Q: The target is a tetratricopeptide repeat protein from Streptomyces, possibly a single domain of it: MEGAIEVYRWQAEYDSWHAPALLARLLARHGRGAEAVEVVRAMNSAEDRIVDLLCELLAAEGRAGEGLAHLDALEARGTWEPWELFRLRARLLAACGRLDEAVEEARASSGSGGPYAAEEMARLLADAGRPEEAIAFLDSDRPEHRRTLGLLLIERGRAEEAVPLPRAPRSTTPPPEPEPGPGPAGHGDCPHF

The starting binder is a nanobody, numbered sequentially along its chain: DVQLVESGGGVVQPGGSLRLSCVASGYPYNADVMGWYRQAPGKEREKVAHIDREGSIKYADSAKGRFTISRDESKNTVYLQMNSLRPEDTAAYYCRAFYQLISQFYWGQGTLVTVSS

Modelled complex:
């Protein structure tokens, strides 16, 4: 473990994304979350994969307020889509016990959460132990909501209500956990998450 | 594991055309949003275009009128047709996909586009 951290720390001096992101995730998994935050802050980019990782680590460290301030600064620049900011803000609010503020924003007529706000809120509400509110956020007449609604109903033992909803039969397993892909050496990028 | 694989980059003369492709795999459902980003040497990565699951498209100002994004849902593939290429379009081009069910973005490894005389 410590040997792997040392290798990624060394490689991070030569790689602008993949090695530092793997280092940060490794540090976080081993109880060194504050160091993980500092690794990601040293990348010093407004790039969405870096901001996603920073918000994830800040939430895990109980530092959601710093994440919210960062998103406010990004909003002021005007280069991000409103729904991209909303999804991160909602996660940070949930992490610090302020999920109802995200619900109010998602319900506002302005549409600041965009076309994905309902699905994002439904997942966050379910994870917070509020599944009936999660289901109520979704409209079974809308195709984009049916997948999420069906999964929520099945998870709550209400599979009979999910049967009329469409399924995407590419797999019988749950969706995989997201991972950053292995990066090519010497790139200025790559997959994250 | 979600994987995004780009292809179609290369070296081209100013005024030329290239078509980039990105195939997404490793997830049972199609991506909800797919898009193209680019990063020129010494610059921040910037959005070029994206297309969502309803077919709504948005372009950066630098791409409007010259680039066309499209997707093939049956192949879980996004394309970027780049016409009237200029030296300032020289960059690494990256595919990005968003999966709403897990609320996560994924990136490809990039494909290099060089526009030079």
């Amino acid at each position: 473990m410590e040997g792997a951290i040392e290798v990624y720390r060394w490689q991070a001096e030569y790689d602008s994304w993949h090695a530092p992101a793997l280092l940060a995730r490794l540090l976080a998994r081993h109880g060194r979350g504050a160091e993980a935050v500092e690794v990601v802050r040293a990348m010093n980019s407004a790039e969405d994969r870096i901001v996603d990782l920073l918000c994830e680590l800040l939430a895990a460290e109980g530092r959601a307020g710093e994440g919210l301030a960062h998103l406010d600064a990004l909003e002021a620049r005007g280069t991000w889509e409103p729904w991209e900011l909303f999804r991160l803000r909602a996660r940070l609010l949930a992490a610090c016990g302020r999920l109802d503020e995200a619900v109010e924003e998602a319900r506002a007529s302005s549409g600041s959460g965009g076309p994905y706000a309902a699905e994002e809120m439904a997942r966050l509400l379910a994870d917070a132990g509020r599944p009936e509110e999660a289901i109520a956020f979704l409209d079974s007449d809308r195709p984009e909501h049916r997948r999420t609604l069906g999964l929520l109903l099945i998870e709550r033992g209400r599979a009979e209500e999910a049967v009329p909803l469409p399924r995407a039969p590419r797999s019988t397993t749950p969706p995989p956990e997201p991972e950053p892909g292995p990066g090519p050496a010497g790139h200025g990028d790559c997959p994250h998450f | 594991d979600v994987q995004l694989v780009e292809s179609g980059g290369g070296v081209v003369q100013p005024g030329g055309s290239l078509r980039l492709s990105c195939v997404a795999s490793g997830y049972p459902y199609n991506a909800d949003v797919m898009g193209w980003y680019r990063q020129a040497p010494g610059k921040e990565r910037e959005k070029v275009a994206h297309i969502d699951r309803e077919g709504s498209i948005k372009y950066a100002d630098s791409a409007k009128g010259r680039f066309t994004i499209s997707r093939d849902e049956s192949k879980n593939t996004v394309y970027l047709q780049m016409n009237s290429l200029r030296p300032e379009d020289t960059a690494a081009y990256y595919c990005r996909a968003f999966y709403q069910l897990i609320s996560q973005f994924y990136w490809g490894q990039g494909t290099l586009v060089t526009v030079s005389s």

The structures here are computed, so every effect on binding is a prediction rather than a measurement.

In the binder's CDR3, Gln104 only grazes the target's Arg91. What does Q104W do?

A: The design is predicted to bind far worse, with no reliable placement on the target. Tryptophan may be too bulky here, though such a faint original contact explains little.

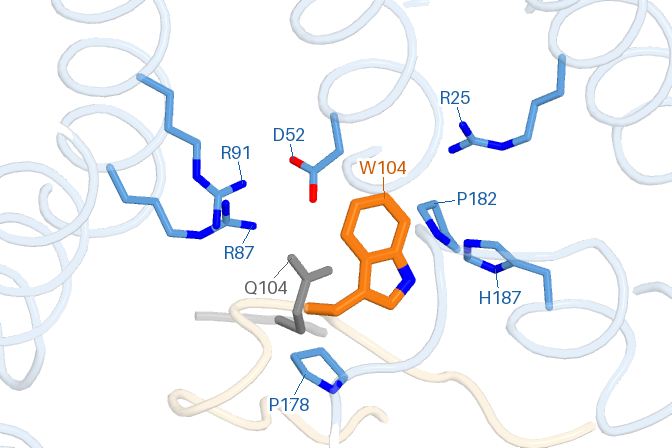
Q104W near target Arg87 and Arg91, with the old side chain gray, the new one orange and target residues blue. Each close-up shows one of several predicted models, with close polar atoms joined by dashes; a bond that most other predictions lack is treated as absent in the text.

Q: Arg96, also in CDR3, forms salt bridges with the target's Asp48 and Glu84. How does R96K fare?

A: It ranks worse. The binder shifts, and Lys96 pairs with Asp48 alone. Lysine keeps the charge, but apparently cannot span both acids as arginine's broad tip does.

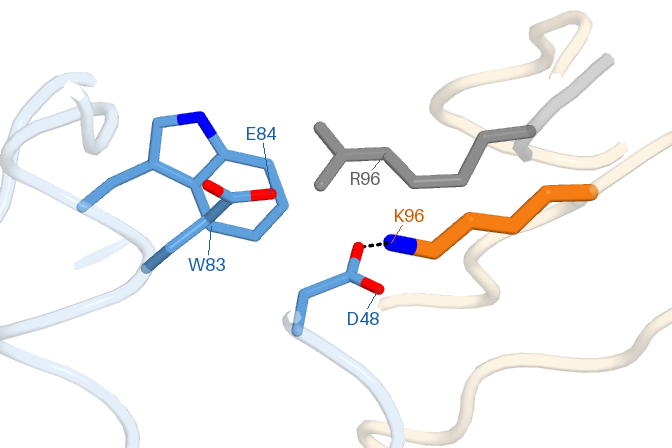
R96K with target Asp48, Trp83 and Glu84.

Q: And R96H, at that same arginine between Asp48 and Glu84?

A: This design comes out ahead in the prediction and becomes the parent. His96 hydrogen-bonds to Asp48, and in the shifted pose the binder's framework Lys47 leaves target Glu81 for Glu84, while binder His50 loses its contact with Glu81. Position 96 evidently needs no full positive charge. A compact ring may allow a better fit, with Lys47 taking over the acid left free.

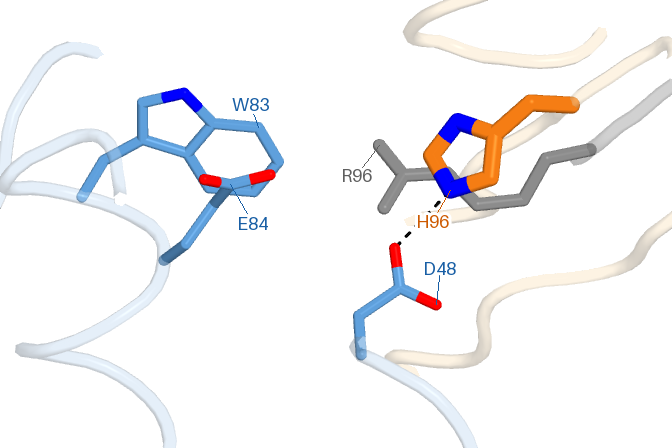
R96H with target Asp48, Trp83 and Glu84.

Q: In CDR1, Tyr29 rests against the target's Arg147. What happens with Y29R?

A: Predicted binding is far weaker, and no convincing pose emerges. An aromatic ring can lie favorably along an arginine, whereas another arginine would probably be repelled.

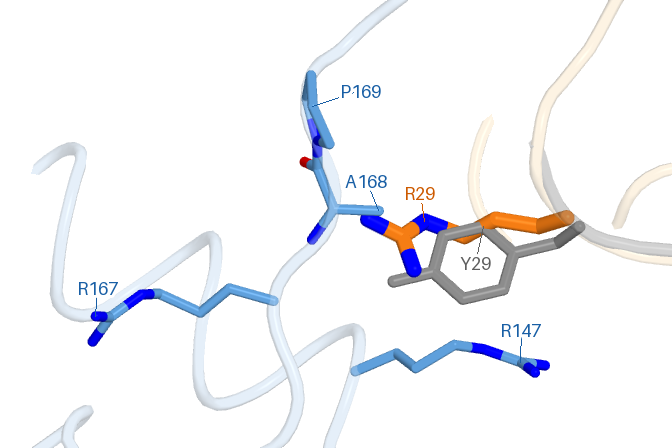
Y29R overlaid on the parent's pose, near target Arg147 and Pro169.

Q: Lys58 in CDR2 lies against the target's Glu81 and forms a salt bridge with it. What about K58D?

A: It underperforms badly in silico, leaving the binder's position uncertain. The likely cause is that an attractive pair becomes two neighboring negative charges.

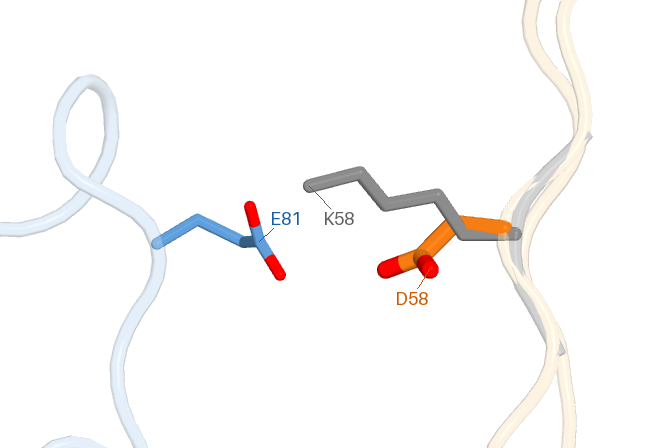
K58D overlaid on the parent's pose, beside target Glu81.

Q: Gln100 in CDR3 touches the target's Tyr116 and Glu119 and hydrogen-bonds to Glu120. Where does Q100A land?

A: It is predicted to bind far better and is the new parent. Ala100 stays against Tyr116 and gives up the hydrogen bond. As the pose shifts, binder Arg53 moves away from the like charge of target Arg147, although binder Asp32 loses its salt bridge to that residue and binder Val33 leaves target Trp83. A small side chain may let the loops settle more comfortably around Tyr116, outweighing those losses.

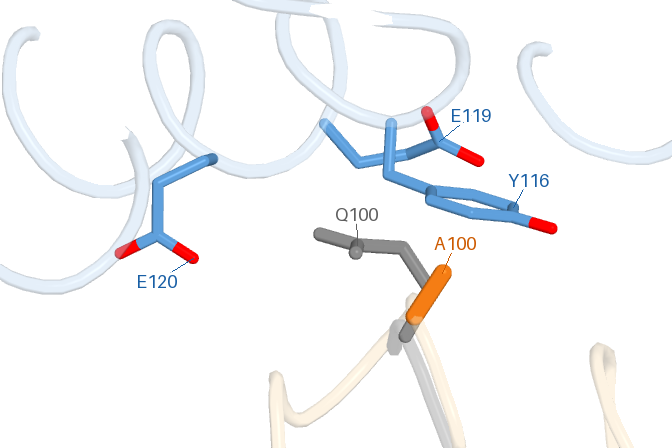
Q100A with target Tyr116, Glu119 and Glu120.

Q: The binder's Lys58 still pairs with Glu81 in this parent. How does K58R compare?

A: Predicted binding is weaker. Arg58 keeps the salt bridge and leans on Glu81, but the binder moves, and its Arg53 lets go of target Pro115 and Tyr116 and approaches Arg147 again. Together with the aspartate result, this suggests that both charge and shape matter at position 58.

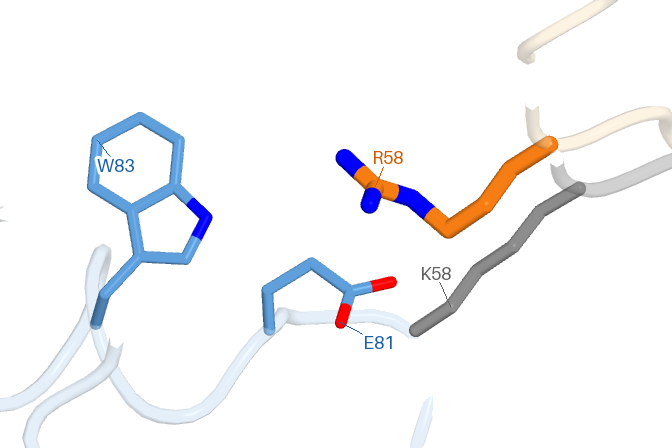
K58R with target Glu81 and Trp83.

Q: Phe98 in CDR3 sits against the target's Trp83, Arg87 and Tyr116. What is the effect of F98L?

A: The design ranks far worse and has no dependable binding pose. Leucine is hydrophobic too, but it probably cannot replace a flat ring among aromatic side chains and an arginine.

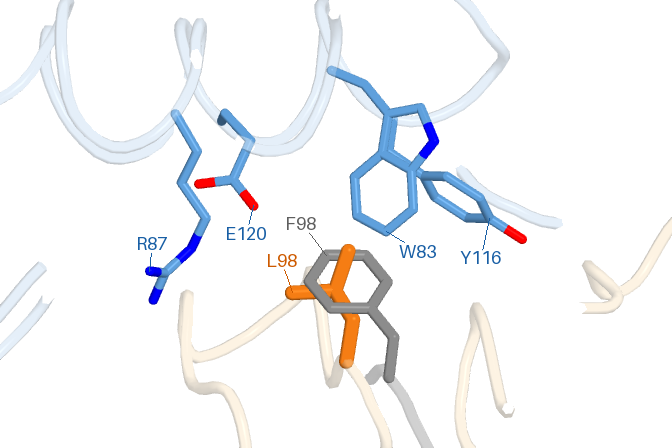
F98L with target Trp83, Arg87, Tyr116 and Glu120.

Q: Arg53 in CDR2 forms salt bridges with the target's Glu119 and Glu144, hydrogen-bonds to the Pro115 backbone and lies against Tyr116, with Arg142's like charge nearby. What does R53K give?

A: It falls far behind in the prediction. Lys53 keeps none of those interactions and ends up near the positive Arg147. The displaced binder gains contacts through framework Tyr37 but loses the bond from His96 to target Asp48. Arginine's flat group, donating hydrogen bonds in several directions, seems to do what charge alone cannot.

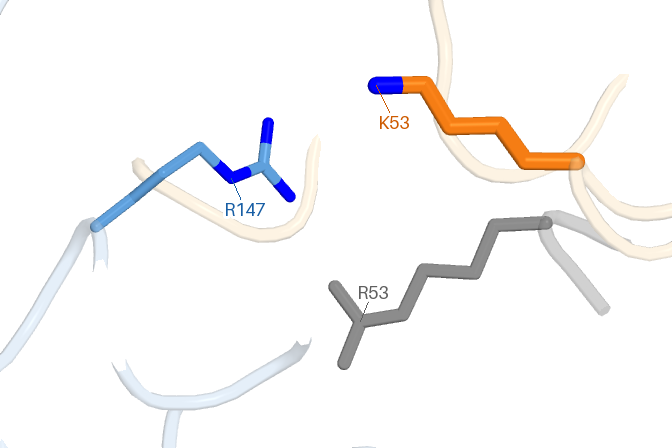
R53K near target Arg147, with the parent overlaid on the new pose.

Q: Phe105 in CDR3 contacts the target's Asp48, Trp83 and Arg87. How does F105I do?

A: Far worse binding is predicted. Ile105 still meets Trp83 and Arg87 but not Asp48, and the accompanying shift pulls binder Arg53 off target Pro115 and Tyr116. A branched side chain probably fills this space less well than a ring.

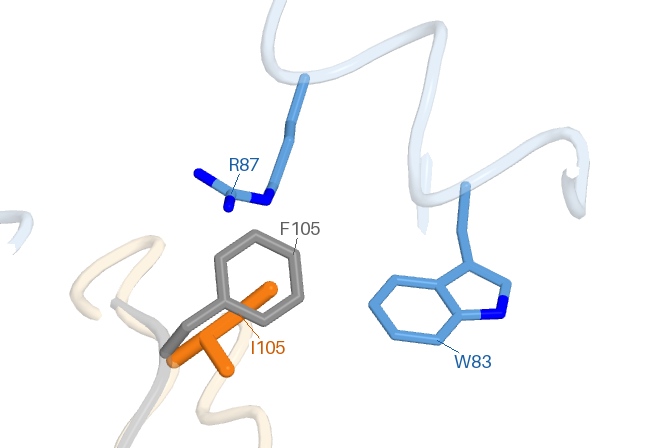
F105I with target Trp83 and Arg87, the parent overlaid on the new pose.

Q: And F105T, replacing the same phenylalanine against Asp48, Trp83 and Arg87?

A: That also ranks far worse than the parent. In an altered pose, Thr105 touches and hydrogen-bonds to Asp48 but loses Trp83 and Arg87. Each replacement keeps only part of phenylalanine's footprint, suggesting that the ring's breadth is what counts.

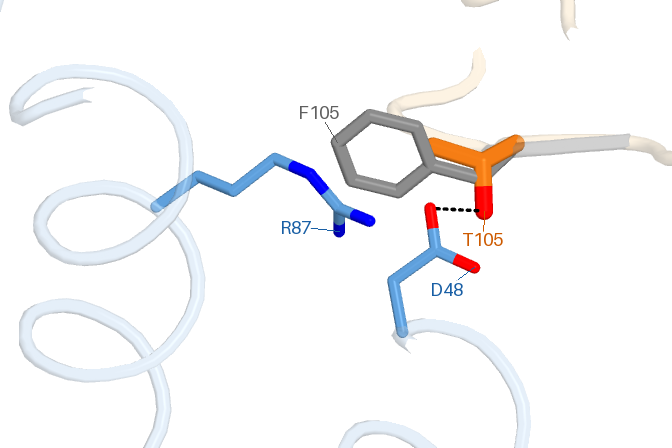
F105T with target Asp48 and Arg87, the parent overlaid on the new pose.

Q: Glu54 in CDR2 has a salt bridge to the target's Arg142 but also sits near the negative Glu144. What comes of E54Y?

A: The design underperforms in silico. Tyr54 lies against Pro143 and Glu144 and hydrogen-bonds to the Glu144 backbone. However, the Arg142 bridge is gone, and the binder shifts so that its Arg53 leaves target Pro115 and Tyr116. Those losses appear to cost more than the new contacts and reduced repulsion return.

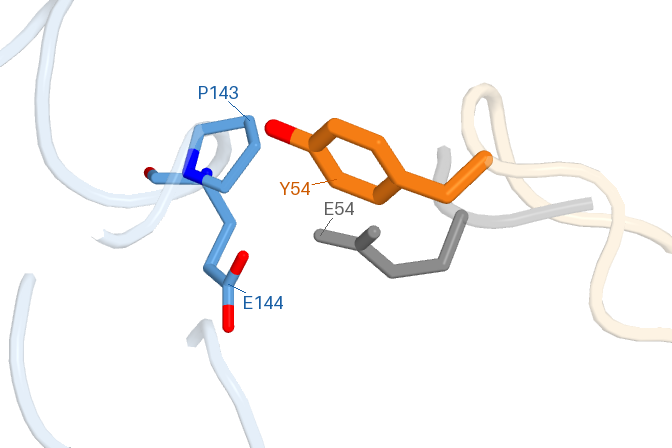
E54Y with target Pro143 and Glu144, the parent overlaid on the new pose.

Q: In the current parent, Tyr29 touches the target's Pro169 as well as Arg147. What does Y29R do in this setting?

A: Again it is predicted to bind far worse, with no well-defined pose. Repulsion from Arg147 remains a plausible reason, along with losing a ring that suits proline.

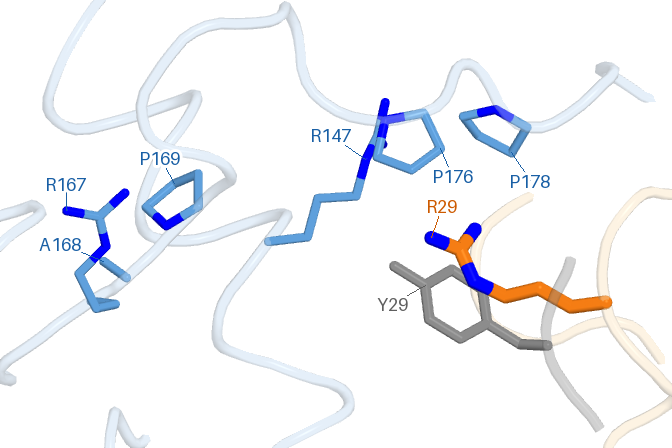
Y29R with target Arg147, Ala168 and Pro169.

Q: The binder's Ala100 nestles against target Tyr116. What about A100P?

A: It comes out far behind in the prediction. Pro100 still touches Tyr116, but the pose changes, breaking hydrogen bonds from binder Ser103 to target Arg87 and from binder Arg53 to the target's Pro115 backbone. Proline's constrained backbone may distort CDR3, so being small is not enough.

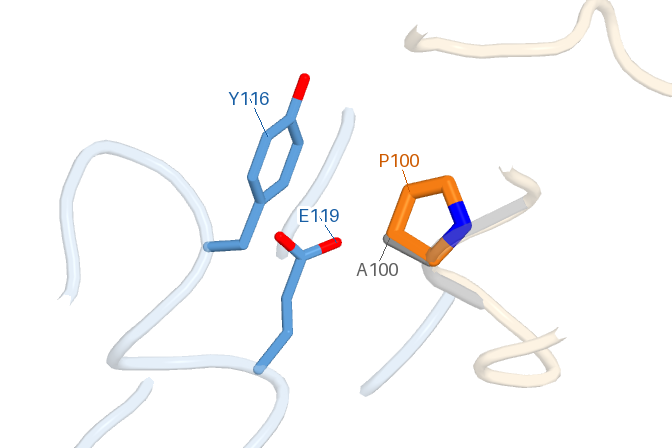
A100P with target Tyr116 and Glu119, the parent overlaid on the new pose.

Q: Val33 in CDR1 also lies against the target's Tyr116. How does V33D turn out?

A: It outperforms the parent in silico and takes its place. Asp33 keeps the contact and adds a hydrogen bond to Tyr116, with the pose preserved. The binder's Asp32 and Arg53 gain backbone hydrogen bonds to that tyrosine too, and Asp32 now lies against it, clear of the negative target Glu119. Aspartate can accept a bond from a tyrosine hydroxyl as valine cannot, which may secure the surrounding loops.

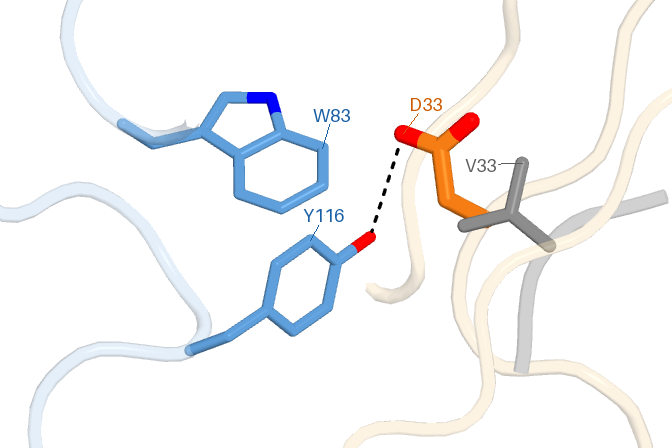
V33D with target Trp83 and Tyr116.

Q: Next door, the binder's Asp32 has that contact and backbone hydrogen bond with Tyr116. What does D32W do?

A: Predicted binding is far weaker, and the binder cannot be placed with confidence. The large ring may disturb the arrangement of CDR1 around Tyr116.

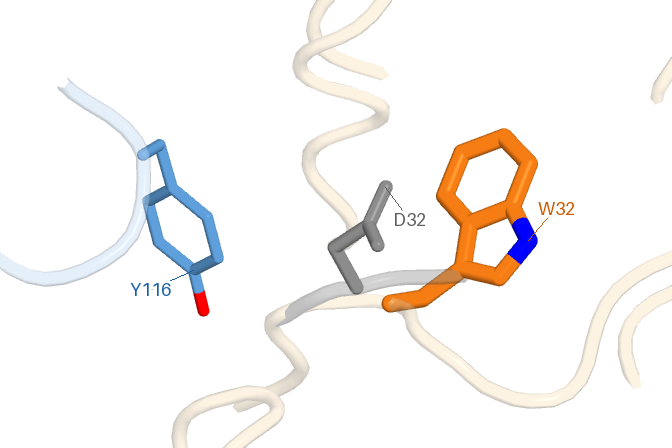
D32W overlaid on the parent's pose, beside target Tyr116.

Q: And D32V, at the same aspartate against Tyr116?

A: It too ranks far worse. Val32 makes no consistent target contact, and the shifted binder loses Lys47's salt bridge to target Glu84 and Ala100's contact with target Glu119. Since small and large hydrophobic residues both fare poorly, bulk alone is not the explanation. Aspartate may help shape the loop so that its backbone meets Tyr116.

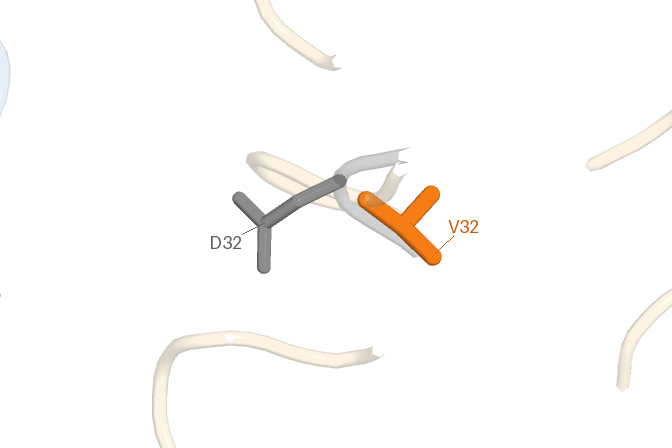
D32V with the parent overlaid on the new pose and no target residue close enough to draw.

Q: Which design is best overall?

A: The one carrying R96H, Q100A and V33D, which is predicted to bind far better than the starting nanobody and has a confidently modeled interface: DVQLVESGGGVVQPGGSLRLSCVASGYPYNADDMGWYRQAPGKEREKVAHIDREGSIKYADSAKGRFTISRDESKNTVYLQMNSLRPEDTAAYYCHAFYALISQFYWGQGTLVTVSS

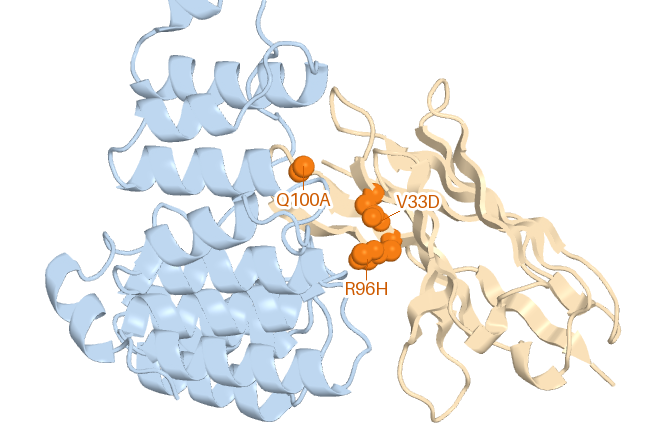
The final complex, with the target pale blue, the binder pale orange and side chains that differ from the start as orange spheres.

Q: What does this target want from a binder?

A: The predictions favor a close fit around the target's Tyr116, with aspartates at binder positions 32 and 33, a small alanine at 100, and an arginine at 53 that also reaches target Glu119 and Glu144. They favor aromatic rings at binder positions 98 and 105 against the target's Trp83 and Arg87, and at 29 against its Arg147.

Among the polar pairings, they prefer binder His96 with target Asp48, binder Lys58 with target Glu81, and binder Glu54 with target Arg142. The binder's Lys47, Leu101, Ser103 and Trp107 also contribute modeled contacts, though no substitution tests them.

The changes to avoid, by these predictions, are like charges facing target Glu81 or Arg147, loss of the aromatic rings, hydrophobic residues at binder position 32, proline at 100 and tryptophan at 104. Even exchanging lysine and arginine ranks worse at 53, 58 and 96, so side-chain shape appears to matter alongside charge.